Design review of a minibinder against ribonuclease E inhibitor RraB from Alphaproteobacteria

Target sequence: MSLYDENEEVLRRMAAAGDDLGRPRPMDFSHLFPTREGAIAFARRVDAEGFTPVVRPYDKPGLPFDVTVTTAPMLPTCANVTATEQRLATLAAEQGGRPDGWGCFEA

Starting binder: MSKELAKKLRKALKSVVEELDENEGELKKKKMILTRAFEFAVRHNPELKKKLEEYFEKGDDEGAEKFVRENAEEILKKWHHRLQ

Predicted structure:
Amino acid sequence: MSLYDENEEVLRRMAAAGDDLGRPRPMDFSHLFPTREGAIAFARRVDAEGFTPVVRPYDKPGLPFDVTVTTAPMLPTCANVTATEQRLATLAAEQGGRPDGWGCFEA
Amino acid sequence: MSKELAKKLRKALKSVVEELDENEGELKKKKMILTRAFEFAVRHNPELKKKLEEYFEKGDDEGAEKFVRENAEEILKKWHHRLQ
Repeated sequence: MSLYDENEEVLRRMAAAGDDLGRPRPMDFSHLFPTREGAIAFARRVDAEGFTPVVRPYDKPGLPFDVTVTTAPMLPTCANVTATEQRLATLAAEQGGRPDGWGCFEA
Repeated sequence: MSKELAKKLRKALKSVVEELDENEGELKKKKMILTRAFEFAVRHNPELKKKLEEYFEKGDDEGAEKFVRENAEEILKKWHHRLQ
């Protein structure tokens, strides 16, 4: 199943639960890093692009640093969510990190 | 959210999650989900943030834990996520 298909299924479940997907909302995208230096470099890069990063410890051997990135309010279309996730994953990979999913509140 | 508030919130969340009768793997997963959801809620709900700050300013750790416990179910109900 592609990333797009996985995100589509989640968005379908959100709509079925009553979420109005036509309403923009901030979204969190999470990333895990093996080093503090990589996490900080990624955080600085995404901060410069207008995202709001938070670096925090994570209880996972080998990947003990979490950078969760909050977006400005965005329309949660499958295309937008997938493109954002892929963009951030590419930036994280440059610093040895990998994506760990996303979340938001229903709107 | 300040580093200090985030640190105190995580301590309260850890205590609340550890009350659950679950195996260690499930506790870790639930802790991660709840932590992400609750921190998101605090960042985007000034009223929630203010109430939590009031407990910590008073040194009322038990009150903070109760507040977290009481709000956790509603927060998780509204939280949508995809895990890798």

Every structure and binding outcome described here is computed, and none is measured.

1. Predicted outcome of K28R/A37Q/A41Q/H81L: the complex is greatly destabilized, and no reliable binding mode emerges. In the starting binder, helix 2 residues K28 and A41 rest against target D59 and F105 respectively, A37 grazes target F105, and strand residue H81 lightly touches target V10, W102 and G103. Glutamines in place of the alanines may crowd that phenylalanine, but no change is isolated. The starting design remains the incumbent.

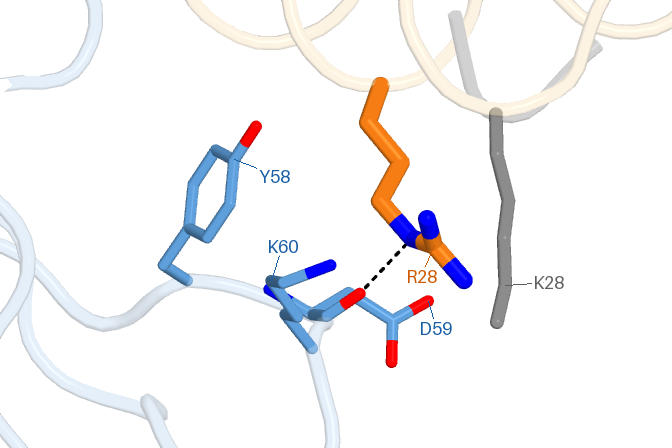
K28R beside target Y58, D59 and K60, with the old side chain gray, the new one orange and target residues blue. Throughout, dashed lines are the polar contacts of just the one model drawn; a bond that most other predictions lack is treated as absent in the text.

2. The predicted annotation for H44M is affinity-enhancing. This helix 2 position lies against target P26 both before and after. A flexible, nonpolar methionine plausibly suits the proline ring better than a polar histidine does. The variant becomes the incumbent.

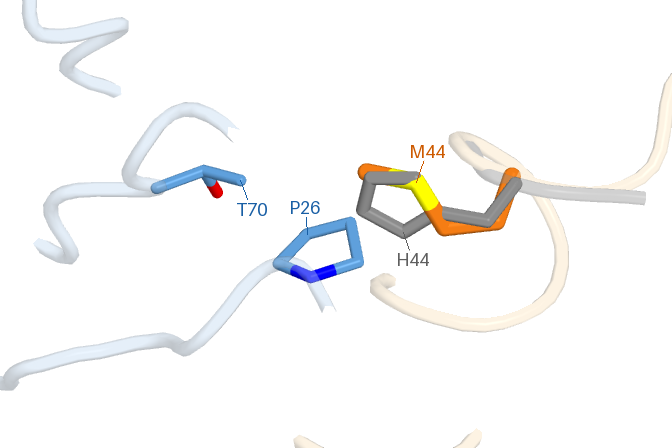
H44M with target P26 and T70.

3. For binding to the target, R36E/R43T/H80I/H81W is predicted to be highly detrimental, leaving the binder without a dependable placement. On the incumbent's helix 2, R36 forms salt bridges with target D66 and D100, and R43 with target D28. On its strand, H80 contacts target M14, C104 and E106. Removing both arginines and facing aspartates with a glutamate is a likely cause, though the strand changes may contribute.

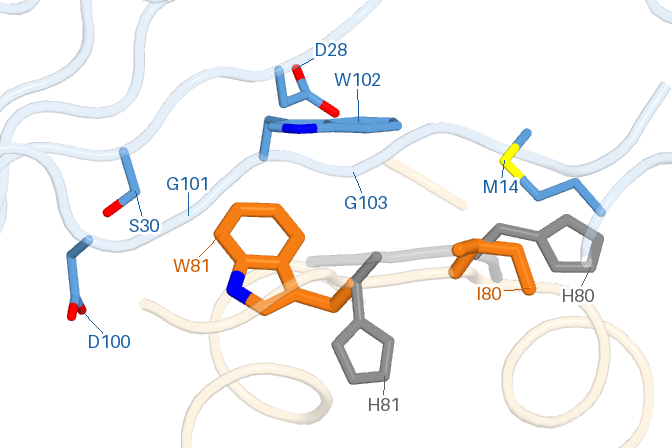
H80I/H81W with target M14, D28, S30 and D100 to G103.

4. If you make R43L alone, predicted binding drops steeply and the model cannot settle on a complex. Leucine can supply neither the salt bridge to target D28 nor the hydrogen bond to target T70. These polar contacts appear to anchor helix 2, and to be worth the arginine's proximity to the like-charged target R56.

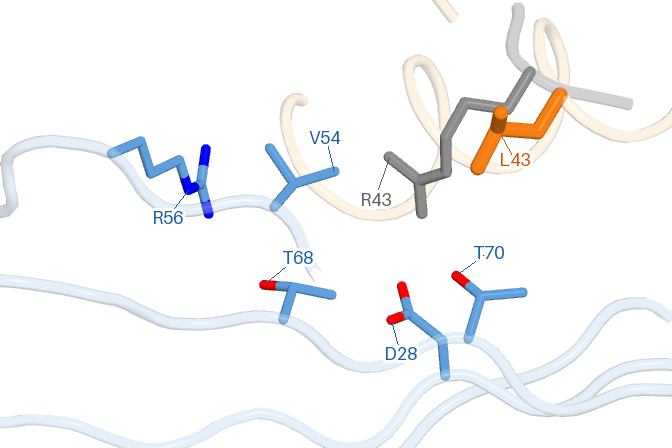
R43L with target D28, V54, R56, T68 and T70.

5. Once F40L/A41G/K78N is introduced, the modelled interaction weakens. On helix 2, L40 retains target D28 and F105 but no longer reaches target P26, and G41 only brushes target F105. On helix 4, N78 keeps the backbone hydrogen bond to target E106 but loses contact with F105. Binder R36 and H80 also give up hydrogen bonds. Thinner packing around target P26 and F105 probably explains the decline.

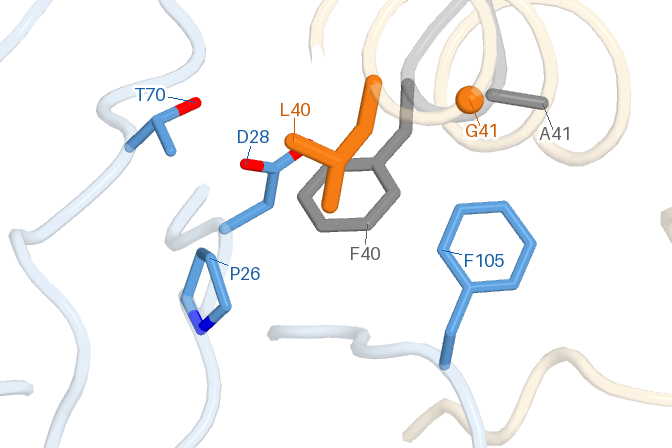
F40L/A41G with target P26, D28, T70 and F105.

6. Relative to the incumbent, R36Y/I75S/K78R sharply reduces predicted binding. Y36 hydrogen-bonds to target D66 and D100 but cannot reproduce the arginine's salt bridges. S75, on helix 4, largely withdraws from target F105, while R78 keeps the lysine's contacts. Lost charge pairing and lost hydrophobic cover are both credible causes, and this variant cannot separate them.

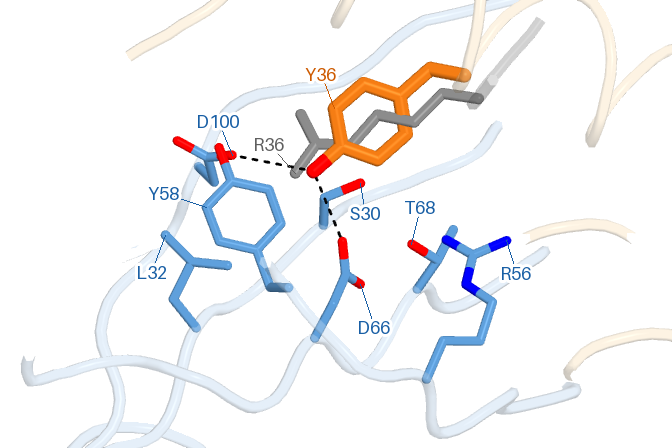
R36Y with target S30, L32, R56, Y58, D66, T68 and D100.

7. Computed outcome of M32D/A41H/K78R/W79F: the complex is strongly destabilized. On helix 2, D32 stays against target Y58, hydrogen-bonds to it and adds a salt bridge to target R56. H41 and R78 still meet target F105, and strand residue F79 covers target G103 to F105 as the tryptophan did. Binder R36 trades its hydrogen bond to the target D100 backbone for one to target T68. These contacts do not explain so large a loss.

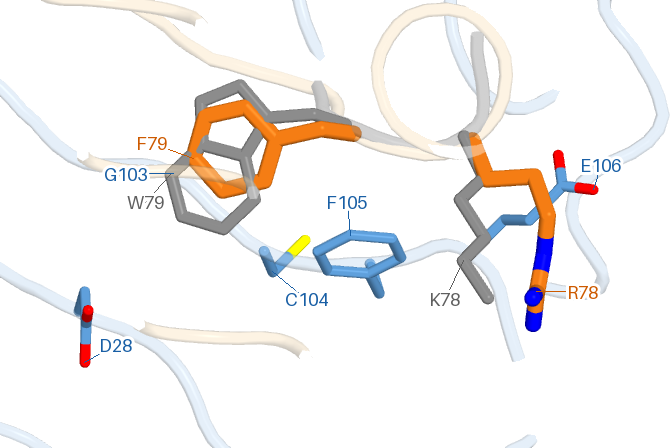
W79F/K78R with target D28 and G103 to E106.

8. E24D is annotated as affinity-reducing in the prediction. This loop position makes no stable contact with the target as either residue, so the interface offers no explanation. The shorter side chain may affect the binder's own loop conformation.

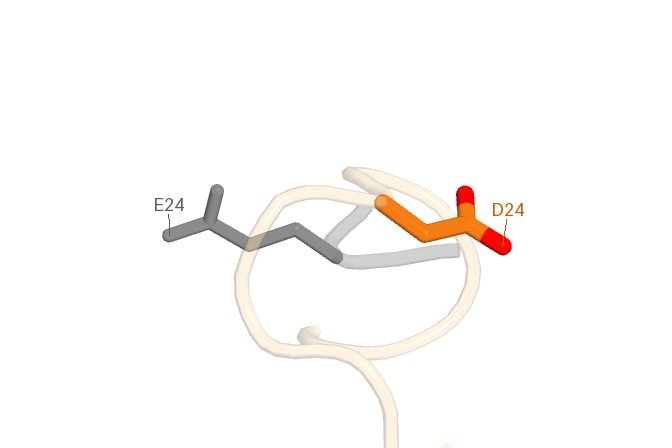
E24D, with no target residue near enough to be drawn.

9. K78W is expected to be very detrimental to binding, and yields no trustworthy docked structure. The lysine lies along target F105 while its backbone hydrogen-bonds to target E106, just ahead of the binder's strand. A bulky, rigid indole may not fit there without disturbing the backbone pairing.

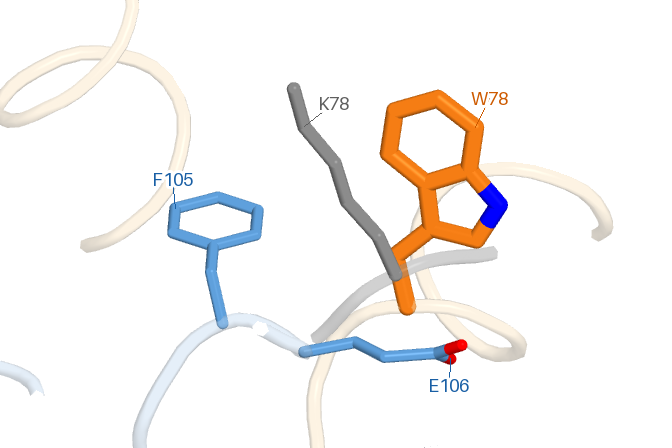
K78W with target F105 and E106.

10. If you make R10Y/M32I/I75L/W79D, computed binding falls a long way, with no well-defined complex. In the incumbent, R10 on helix 1 skims target R56 and P57, M32 meets target Y58, I75 meets target F105, and W79 covers target G103 to F105. Replacing that large aromatic with a small, charged aspartate is the most suspect change, but it is not tested alone.

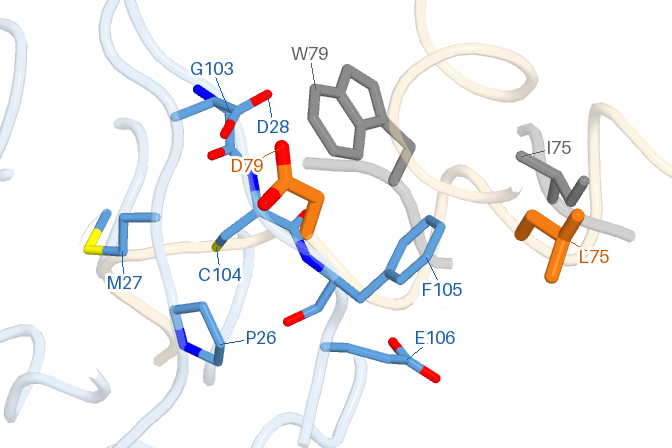
W79D/I75L with target P26 to D28 and G103 to E106, shown with the variant overlaid on the earlier design's pose.

11. With H81F in place, the predicted interaction weakens. Both side chains make only glancing contact with target V10, W102 and G103, so the contacts do not account for the decline. The more hydrophobic ring finds no additional packing from this strand position.

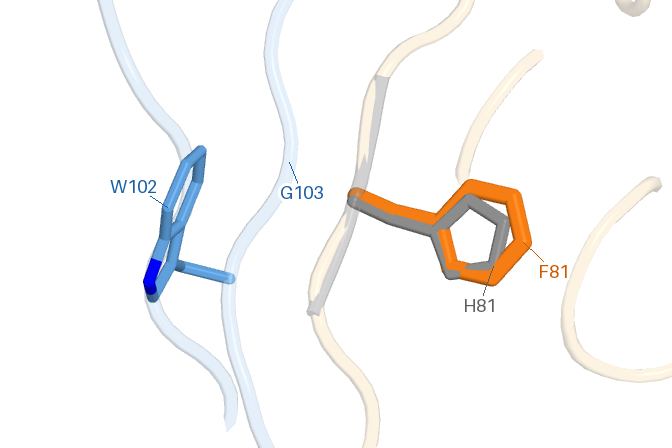
H81F with target W102 and G103.

12. What E39L does to modelled binding, relative to the incumbent, is reduce it. The glutamate on helix 2 forms a salt bridge with target R56, which the leucine hardly reaches. The likely cost is giving up a charge pair with little contact in return, even though binder R10 now leans on the same arginine.

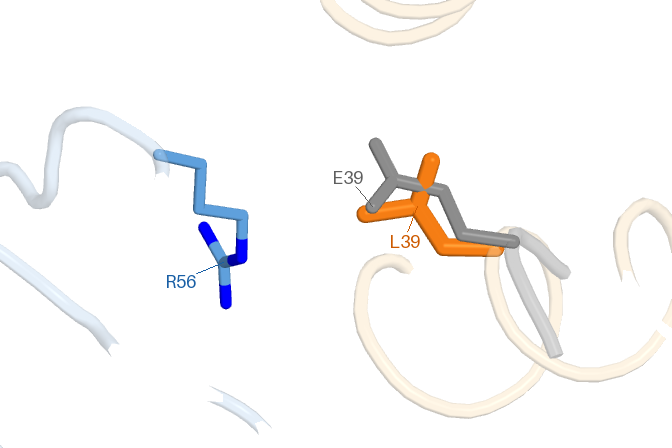
E39L with target R56.

13. Predicted outcome of A37M/I75E/Q84R: the complex is severely destabilized, and the binder's position becomes uncertain. In the incumbent, A37 and I75 border target F105, and the terminal Q84 rests on target D100. A larger residue at 37 and a charge at 75 could each spoil the nonpolar surroundings of the phenylalanine. The effect of R84 cannot be separated from theirs.

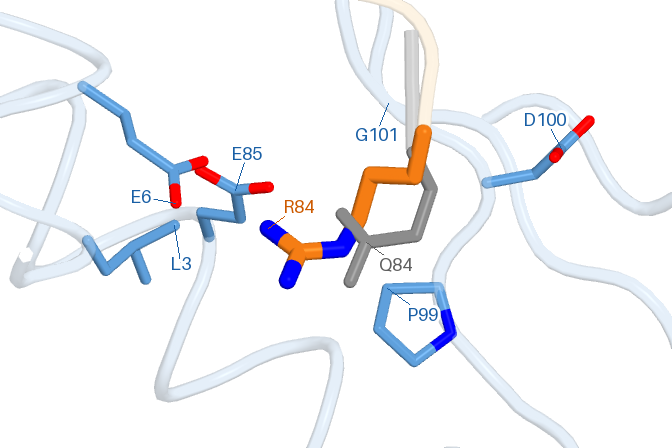
Q84R with target L3, E6, E85 and P99 to G101.

14. The computed annotation for R82Y is strongly affinity-reducing. From the binder's strand, the arginine forms salt bridges with target E6 and E85 and a hydrogen bond with target N7. Tyrosine hydrogen-bonds to target E6 and keeps the packing against target V10 and W102 and the backbone bond to W102, but the salt bridges and the N7 bond disappear. This acidic site appears to need the positive charge.

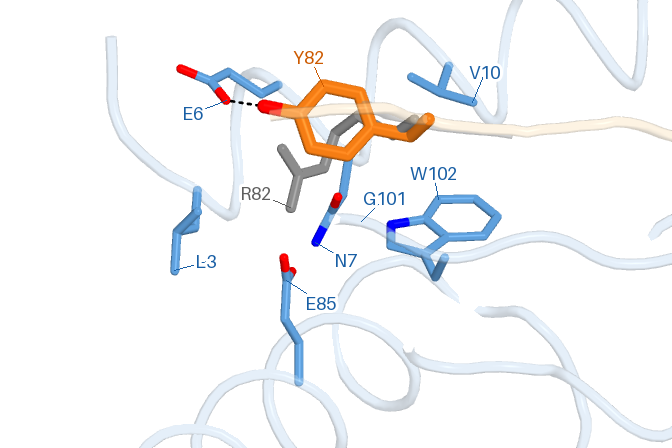
R82Y with target L3, E6, N7, V10, E85, G101 and W102.

15. For predicted binding, H80K is about neutral. Lysine preserves the contacts with target M14 and E106 and the backbone hydrogen bond to target C104, losing the histidine's hydrogen bond to E106. That bond seems less important than the strand pairing. The incumbent keeps H80.

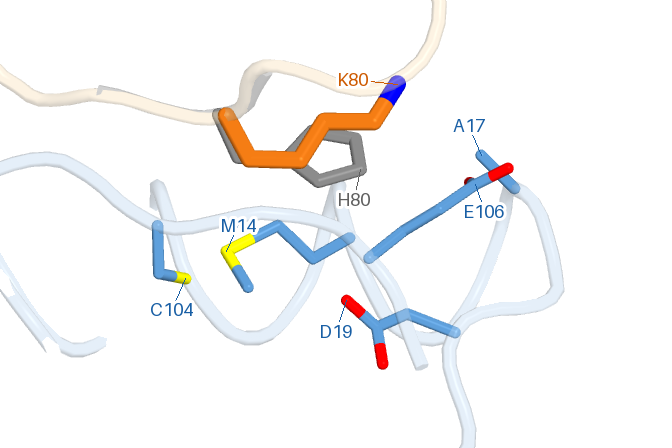
H80K with target M14, A17, D19, C104 and E106.

16. If you make L5F/L20M/G25P/M32I, predicted binding goes up. Position 5 on helix 1 and loop positions 20 and 25 have no lasting target contact before or after. I32 sits against target Y58 as the methionine did, and binder E39 adds packing against target R56. The contacts say little about the gain, which might come from a better-ordered binder, for instance a loop stiffened by proline. All four changes enter the incumbent, with none individually credited.

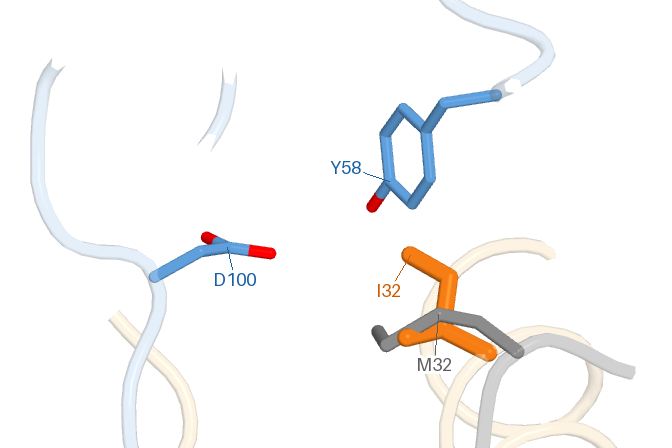
M32I with target Y58 and D100.

17. Once K28E/E39Y/V68I is introduced, the modelled interaction strengthens. Y39 gives up the salt bridge to target R56 but lies against it, which the leucine in variant 12 scarcely did. An aromatic ring can suit an arginine through cation–π attraction. Positions 28 and 68, on helices 2 and 4, hold no steady target contact in either design, while binder R10 and K14 gain salt bridges to target D59. Either development could help, and no change is isolated. All three are carried forward.

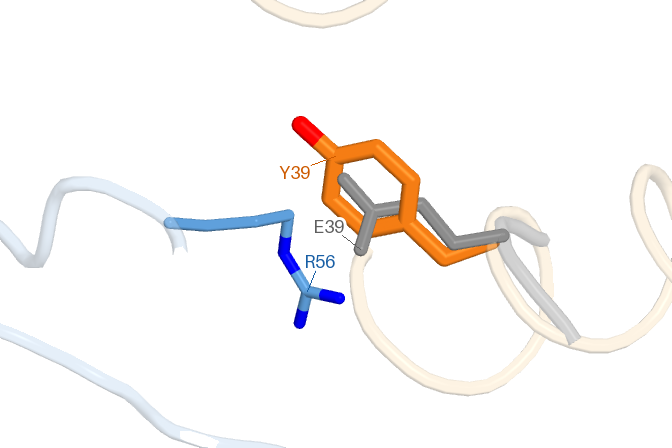
E39Y with target R56.

Variant 17 is the best design overall. It carries L5F/L20M/G25P/K28E/M32I/E39Y/H44M/V68I, has a confidently modelled interface, and is predicted to bind far better than the starting design.

Final binder: MSKEFAKKLRKALKSVVEEMDENEPELEKKKIILTRAFYFAVRMNPELKKKLEEYFEKGDDEGAEKFIRENAEEILKKWHHRLQ

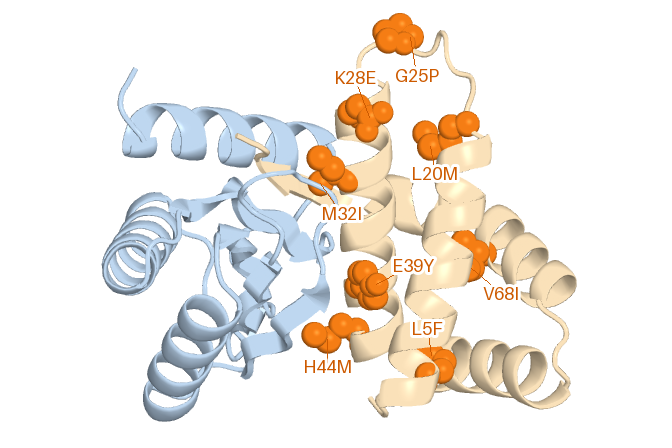
The final complex, with the target pale blue, the binder pale orange and side chains that differ from the start as orange spheres.

The predictions favor a binder that pairs its backbone with target W102, C104 and E106 and brings positive charge to the acidic patches nearby. That means arginine at binder 43 for target D28 and T70, and at 82 for target E6, N7 and E85. Single changes support both. Arginine at 36, facing target D66 and D100, is also favored, though it is only changed in combination. In the final design, binder R10 and K14 add charge pairing with target D59.

The favored packing surrounds target F105 with binder F40, A41, I75, W79 and the slender K78, and sets methionine at 44 against target P26. Target R56 accepts glutamate or, in the final combination, tyrosine at binder 39, and position 80 tolerates histidine or lysine. The predictions argue against uncharged replacements for the anchoring arginines, tryptophan at 78, leucine at 39, phenylalanine at 81 and aspartate at 24. On the weaker evidence of combined changes, they also discourage shrinking, crowding or adding acidic groups to the cluster around target F105.